The target is the SUKH-3 immunity protein of a Streptomyces toxin-antitoxin system.

Target sequence: MTTAEHLDTIDRLRAKEFPPEPVRTGGDSSGPGFHLVQLARTQDFWDDDGTGRIEAADQIGAEYGALAQAVTDRWGEPQVFGLGSLRDRGFDGEEIPQPWGEIGDSTDHVHLWRVGARWLVAYVAQWSGEDPYRLMAGVTVTDPP

Starting binder sequence: FSIEEIEELKFEIKRLFYRMKRFAADDERYQRLTERFKKLRNENSEEAFKKLQKIYESLEELYKEFRRKRQ

Here is the predicted structure of the unmutated complex.
Amino acid sequence: MTTAEHLDTIDRLRAKEFPPEPVRTGGDSSGPGFHLVQLARTQDFWDDDGTGRIEAADQIGAEYGALAQAVTDRWGEPQVFGLGSLRDRGFDGEEIPQPWGEIGDSTDHVHLWRVGARWLVAYVAQWSGEDPYRLMAGVTVTDPP
Amino acid sequence: FSIEEIEELKFEIKRLFYRMKRFAADDERYQRLTERFKKLRNENSEEAFKKLQKIYESLEELYKEFRRKRQ
């Protein structure tokens, strides 16, 4: 899929109603006040000798950079927001509001754009060390904690 | 059980692995649980579901142990 198709997906998310209860389908996750979608993914790395992982990371990183620039061109300058302290807070017993709990369980940082009363988010996720890298985008009404 | 339930369980296991990796990656118990999960990652049987439940329970206990050590 192209960066233009990713932007079309983001526009659809911005117009989509939030479900009253959490819903997970494939690589997508939605709930009260948020949508998270998988825009692209790599292969997994369970049988990789390290070469495929490096190439996949470079490729998904380039796709992420192109997406971030396209979103910036349309909606303005982002913040880059680190999630390490958020995970430490959750580990220490603080409740982390969704979608930030799920996002922080998959990545170390995000790009954020404030658009009206909402946040657009983009990031590269990998839940376990052998899982695919996934290019993710989302929309949420919930401020980053 | 359903395919949706086993996939949701796999997802929650992956979230715990990620949450713990920066302080548990070198722990032998964490590593053994990762290898057990690897063997089941593409399985969809009732037997696999039960084994995945045990992995999840073991990961939760390990997570709680690491939390207690930080207090």

All structures and effects described here are computed, not measured by experiment.

## Design 1

The starting binder receives R19E/Y63N. It has no reliable placement on the target, so neither old residue has known contacts. Computed binding goes down. The variant, with a reversed charge in helix 1 and one less ring in helix 3, is also unplaced, and the start remains the running best.

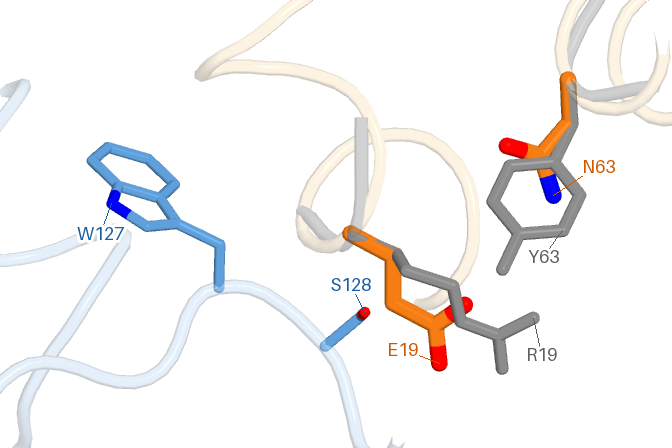
R19E/Y63N near target W127 and S128, with the old binder overlaid on the new pose, old side chains gray, new ones orange and target residues blue. These views use one predicted model apiece and draw its polar contacts as dashes; the text counts only contacts that most of the models share.

## Design 2

K14H/R15D/Y63L replaces two basic residues in helix 1 and a tyrosine in helix 3, all without assignable partners. The predicted effect is negative. The binder loses positive charge, but its position is too uncertain to suggest a cause.

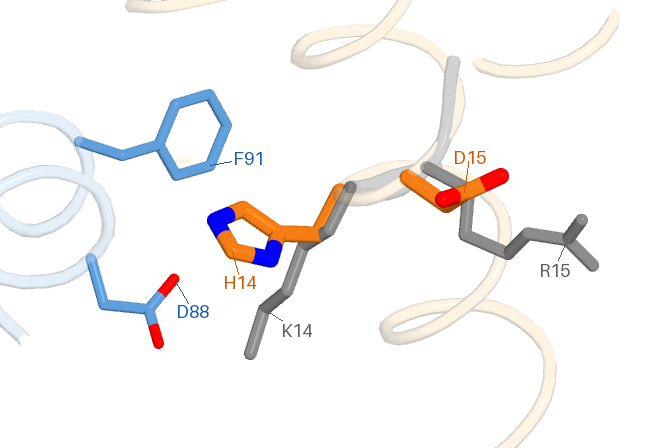
K14H/R15D near target D88 and F91, with the old binder overlaid on the new pose.

## Design 3

R15V/R19N exchanges two arginines, one turn apart and with unknown contacts, for short neutral residues. This is predicted to weaken binding. No dependable interface emerges to explain why.

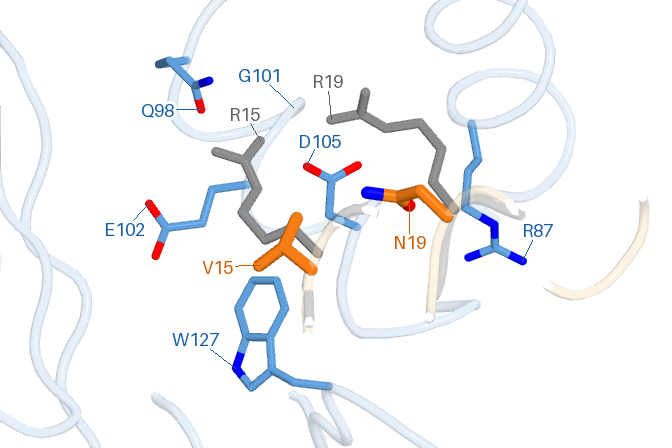
R15V/R19N with target R87, E102, D105 and W127.

## Design 4

Y18F/R19I/Y63F removes two hydroxyls and a charge, again from residues with no established partners. The set is predicted to destabilize the complex. The added hydrophobicity does not settle the binder into a site.

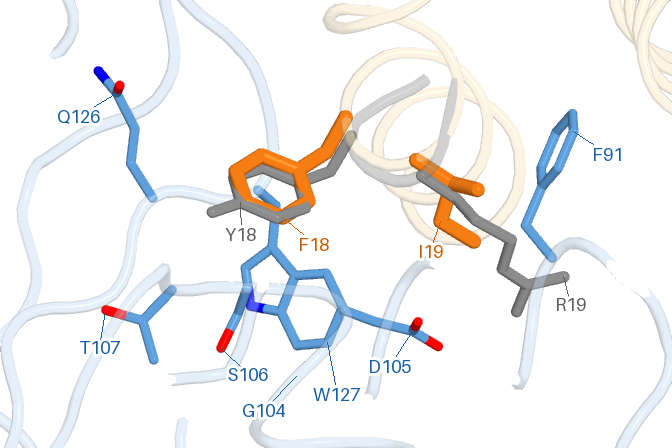
Y18F/R19I with target F91, D105, T107 and W127.

## Design 5

Y18F/T34I/R70E alters each helix at a position whose contacts are undefined. Computed binding drops. The pose stays uncertain, leaving the loss unexplained.

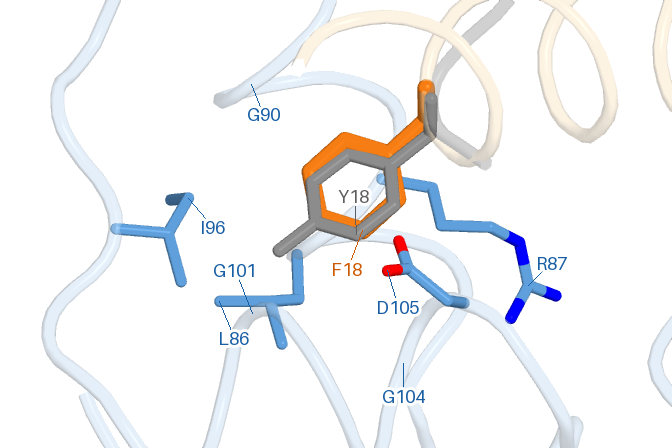
Y18F near target R87, G104 and D105, with the old binder overlaid on the new pose.

## Design 6

F11N/Y18I/F66L removes aromatic rings from helices 1 and 3, none with a known partner. These replacements are predicted to diminish binding. There is still no trustworthy pose to interpret, and the start stays the running best.

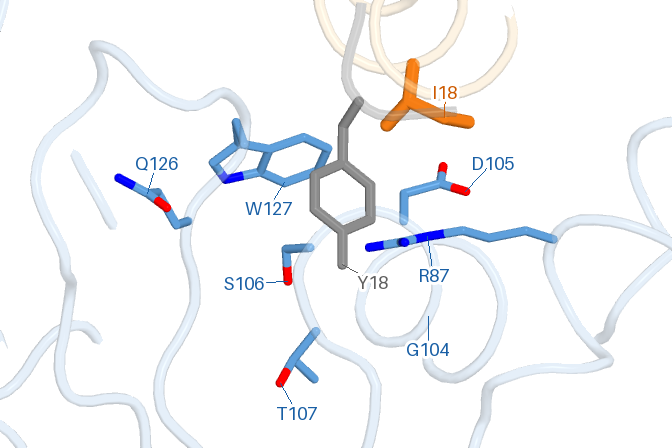
Y18I with target R87, D105, T107 and W127.

## Design 7

K14R/F23Y makes two conservative replacements in helix 1, where neither old residue has defined contacts. The pair is predicted to boost binding greatly and becomes the running best.

The binder now takes a well-defined position. R14 lies against target W127 and forms a salt bridge with D131, while Y23 meets target F91 and hydrogen-bonds to D88. Arginine's flat guanidinium suits an aromatic neighbor, and tyrosine adds a donor that phenylalanine lacks. Together they may anchor the helix at well-separated points, though their shares cannot be told apart.

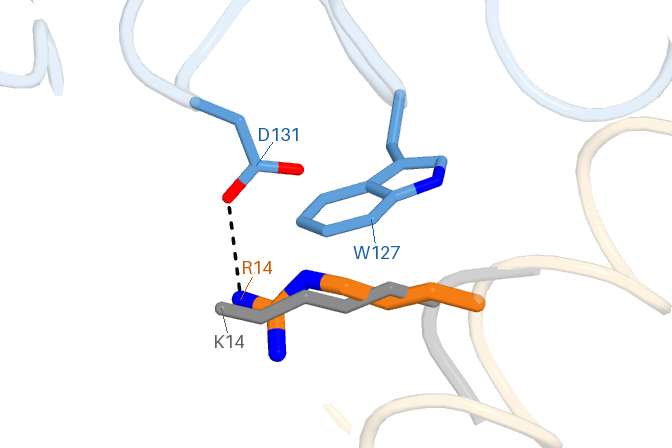
K14R with target W127 and D131.

## Design 8

In R15Q/F66I, the old R15 contacts target E102 and salt-bridges to D105, and F66 rests on target F91. Computed binding goes down.

Q15 keeps only an uncharged contact with D105, and I66 still reaches F91. Binder R22 also comes close to the like-charged target R87. Reduced packing, the lost salt bridge or this repulsion could each contribute.

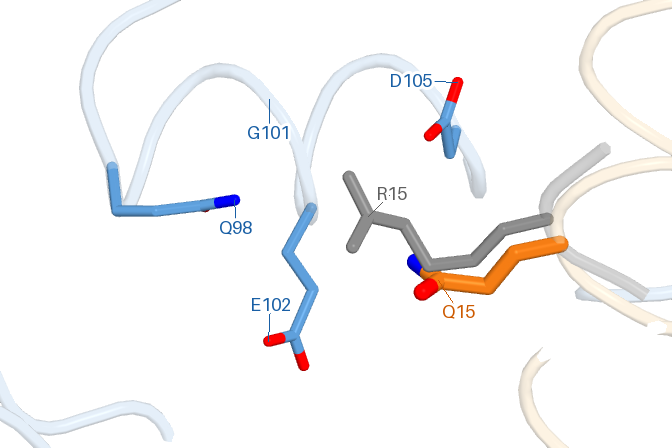
R15Q with target Q98, G101, E102 and D105.

## Design 9

The replacements are E8Y/Y18L/R70K. Binder E8 pairs with target R24, and R70 lies on target F91 while pairing with D92. Y18 sits among target R87, D105, S106, T107 and W127, hydrogen-bonding to D108 and the T107 backbone. The predicted effect is strongly negative.

The binder loses its defined position. Leucine can neither reproduce Y18's hydrogen bonds nor match its reach, which makes it a plausible cause, but the other replacements may matter too.

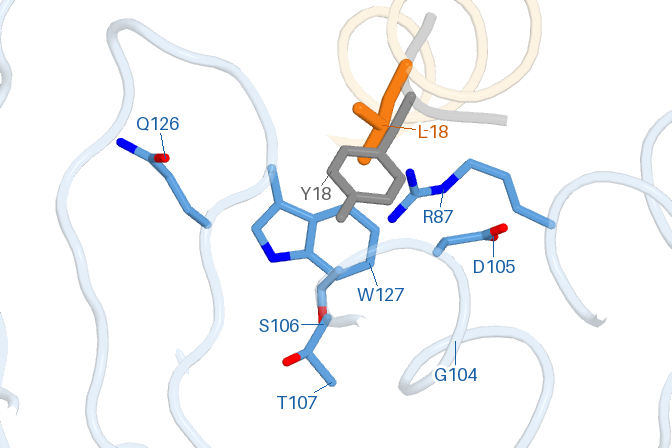
Y18L with target R87, D105, T107 and W127.

## Design 10

R19E/Y23V replaces the arginine that salt-bridges to target D105 and the tyrosine that engages target D88 and F91. Computed binding falls sharply.

No reliable pose survives. Glutamate would put a negative charge beside D105, and valine offers neither a ring for F91 nor a hydroxyl for D88. Either could dislodge helix 1.

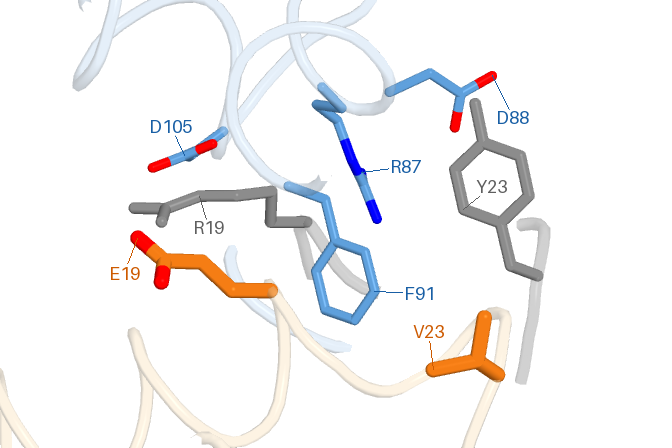
R19E/Y23V with target R87, D88, F91 and D105.

## Design 11

Next comes R15M/F17R/T34S. Binder R15 touches target E102 and pairs with D105, whereas F17 and T34 have no consistent partners. The set is predicted to strengthen binding and becomes the running best.

M15 gives up the salt bridge but keeps contact with E102 and D105 and also reaches target W127. R17 only grazes target S128, S34 makes no lasting contact, and binder K38 gains a salt bridge to target E130. Since methionine is accepted where glutamine and its accompanying replacement were not, packing may matter more than charge at position 15. No replacement is isolated, however.

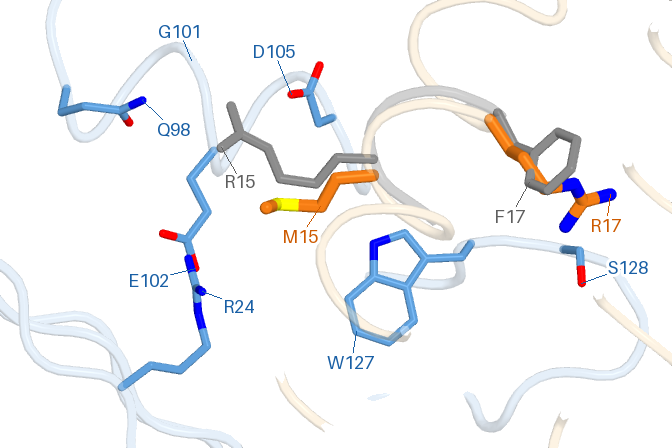
R15M/F17R with target E102, D105, W127 and S128.

## Design 12

Y63Q/R68K changes helix 3, where Y63 leans on target F91 and R68 has no regular partner. Computed binding goes up, and both replacements join the running best.

Q63 still touches F91, and K68 has no regular partner either. Elsewhere, binder R19 gains contact with target R87 and F91, and binder M20 with F91, while R14 loses its salt bridge to target D131. The slimmer glutamine may let helix 1 settle closer around F91, although K68 could contribute.

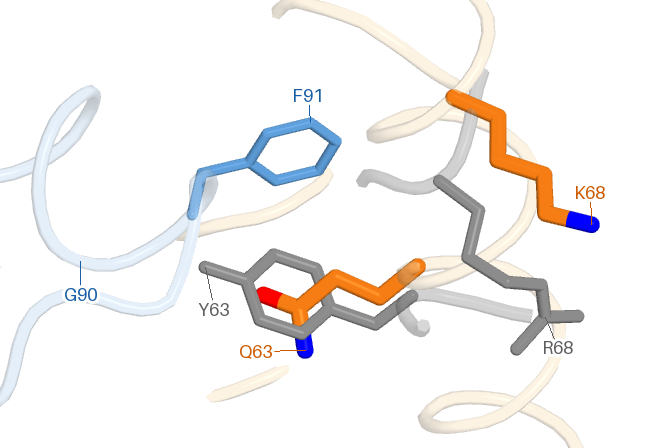
Y63Q/R68K with target G90 and F91.

## Design 13

R19Y/R67H replaces two arginines. R19 runs along target R87 and F91 and pairs with D105, while R67 contacts target F91 and D92 and hydrogen-bonds to the F91 backbone. This is predicted to destabilize the complex severely.

The binder's placement becomes uncertain. Tyrosine cannot form the D105 salt bridge, and histidine is shorter than arginine and mostly neutral. Both sites probably suit a long chain with a charged, hydrogen-bonding tip.

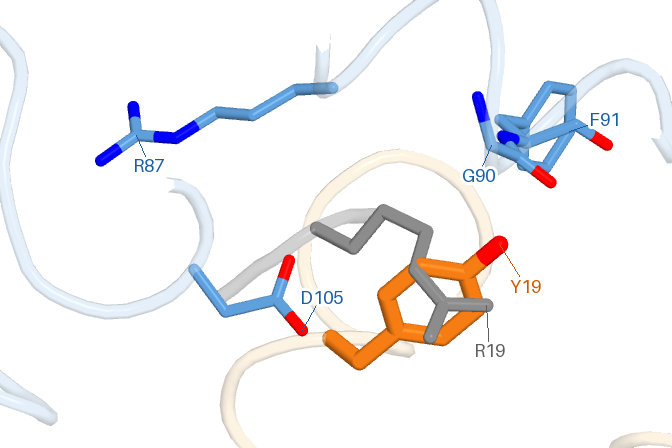
R19Y with target R87, G90, F91 and D105.

## Design 14

E8V/R67H alters the glutamate paired with target R24 and the arginine that holds target F91 and D92. The pair is predicted to weaken binding substantially.

Here the pose persists. V8 has no stable contact, and H67 touches only D92, losing both the F91 packing and the backbone hydrogen bond. Both new side chains appear too short, and valine has no charge to offer R24. R67H is not tested alone, so its share remains open.

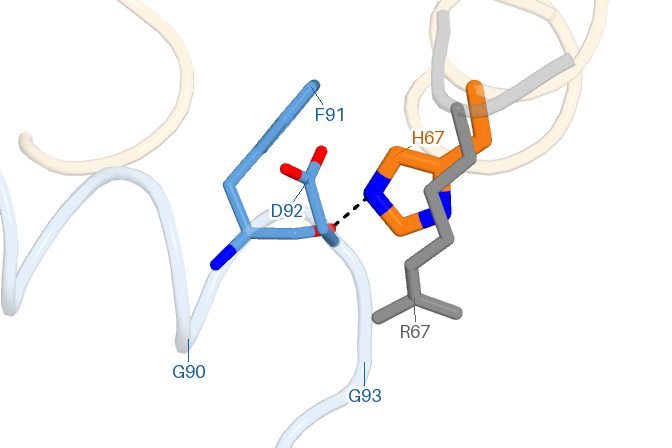
R67H with target G90, F91, D92 and G93.

## Design 15

In R22W/F66N, the outgoing arginine forms a salt bridge with target D88, and the phenylalanine lies against target F91. Computed binding goes down steeply.

W22 contacts target R87 and D108 instead, and N66 still touches F91. Binder Y23 gains hydrogen bonds to the target backbone at R87 and D88, but binder Y18 and R19 lose R87, and M20 loses F91. The bulky indole may disturb the seating of helix 1, while asparagine probably covers F91 poorly.

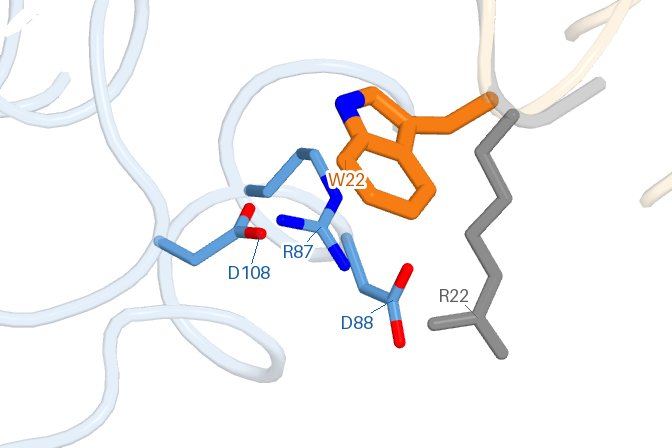
R22W with target R87, D88 and D108.

## Design 16

F11Y/R22N changes the ring lying among target R24, E102 and W127, along with the arginine paired with target D88. Predicted binding is essentially unchanged, and the running best is kept.

Y11 retains R24 and W127 but not E102, and N22 just brushes target R87. Unless the effects cancel, the added hydroxyl is tolerated and the D88 salt bridge is dispensable. That suggests the bridge's loss alone does not explain design 15.

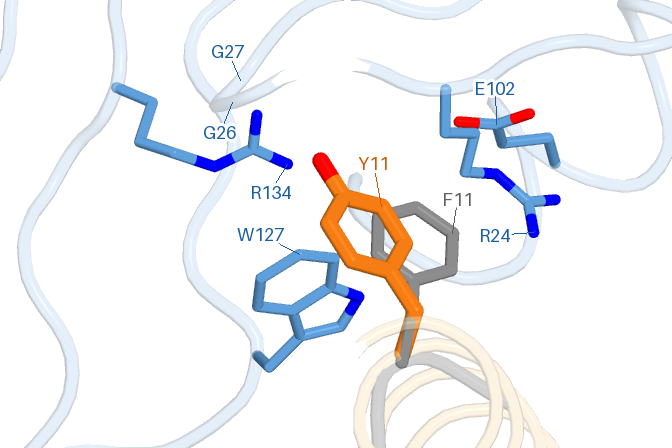
F11Y with target R24, E102 and W127.

## Design 17

F11R/R70N replaces the same ring, between target R24, E102 and W127, and the arginine that covers target F91 and pairs with D92. The predicted effect is large and negative.

The model no longer places the binder reliably. Arginine at position 11 would bring a like charge near R24, and asparagine at 70 cannot form the D92 salt bridge. Either may be responsible.

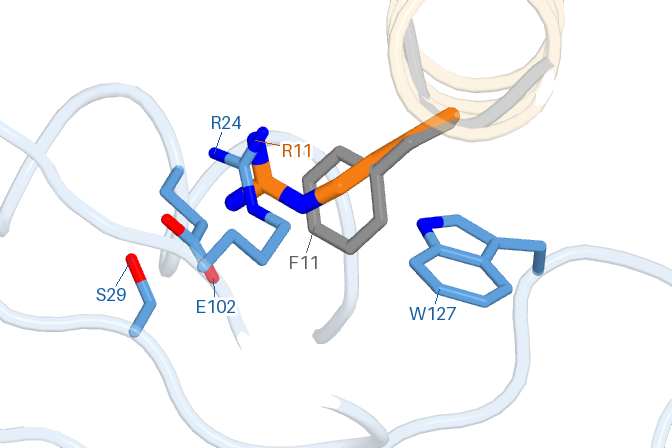
F11R with target R24, S29, E102 and W127, with the variant overlaid on the earlier design's pose.

## The best design and what the target favors

Design 12 is the overall best. It carries K14R/R15M/F17R/F23Y/T34S/Y63Q/R68K and is predicted to bind far more strongly than the start.

Final binder sequence: FSIEEIEELKFEIRMLRYRMKRYAADDERYQRLSERFKKLRNENSEEAFKKLQKIYESLEELQKEFRKKRQ

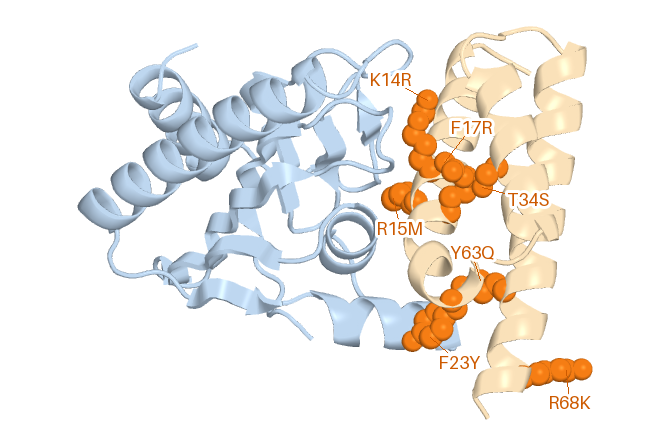
The whole final complex, with the target pale blue, the binder pale orange and side chains that differ from the start as orange spheres.

The predictions favor a binder that covers target W127 and F91 and supplies hydrogen-bond donors and positive charges to nearby acidic residues. Because replacements came in groups, each positional preference is an inference.

Binder helix 1 carries most of the interface. The favored pattern is an acid at 8 for target R24, phenylalanine or tyrosine at 11 and arginine at 14 against W127, and a long packing side chain such as methionine at 15. Tyrosines at 18 and 23 combine ring contacts with hydrogen bonds, the first to target T107 and D108, the second to D88. Arginine at 19 pairs with target D105.

Around target F91, the models favor binder M20, Y23, glutamine at 63 and phenylalanine at 66, with arginines at 67 and 70 also reaching D92. Helix 2 adds K38 and R41 against target W46, with K38 pairing with E130.

The predictions disfavor sets of replacements that strip the rings from binder positions 11, 18, 23 or 66, remove the acid at 8, replace the arginines at 19, 67 or 70, or put tryptophan at 22. Not every salt bridge needs preserving, as those from positions 14, 15 and 22 can be lost without a net predicted cost.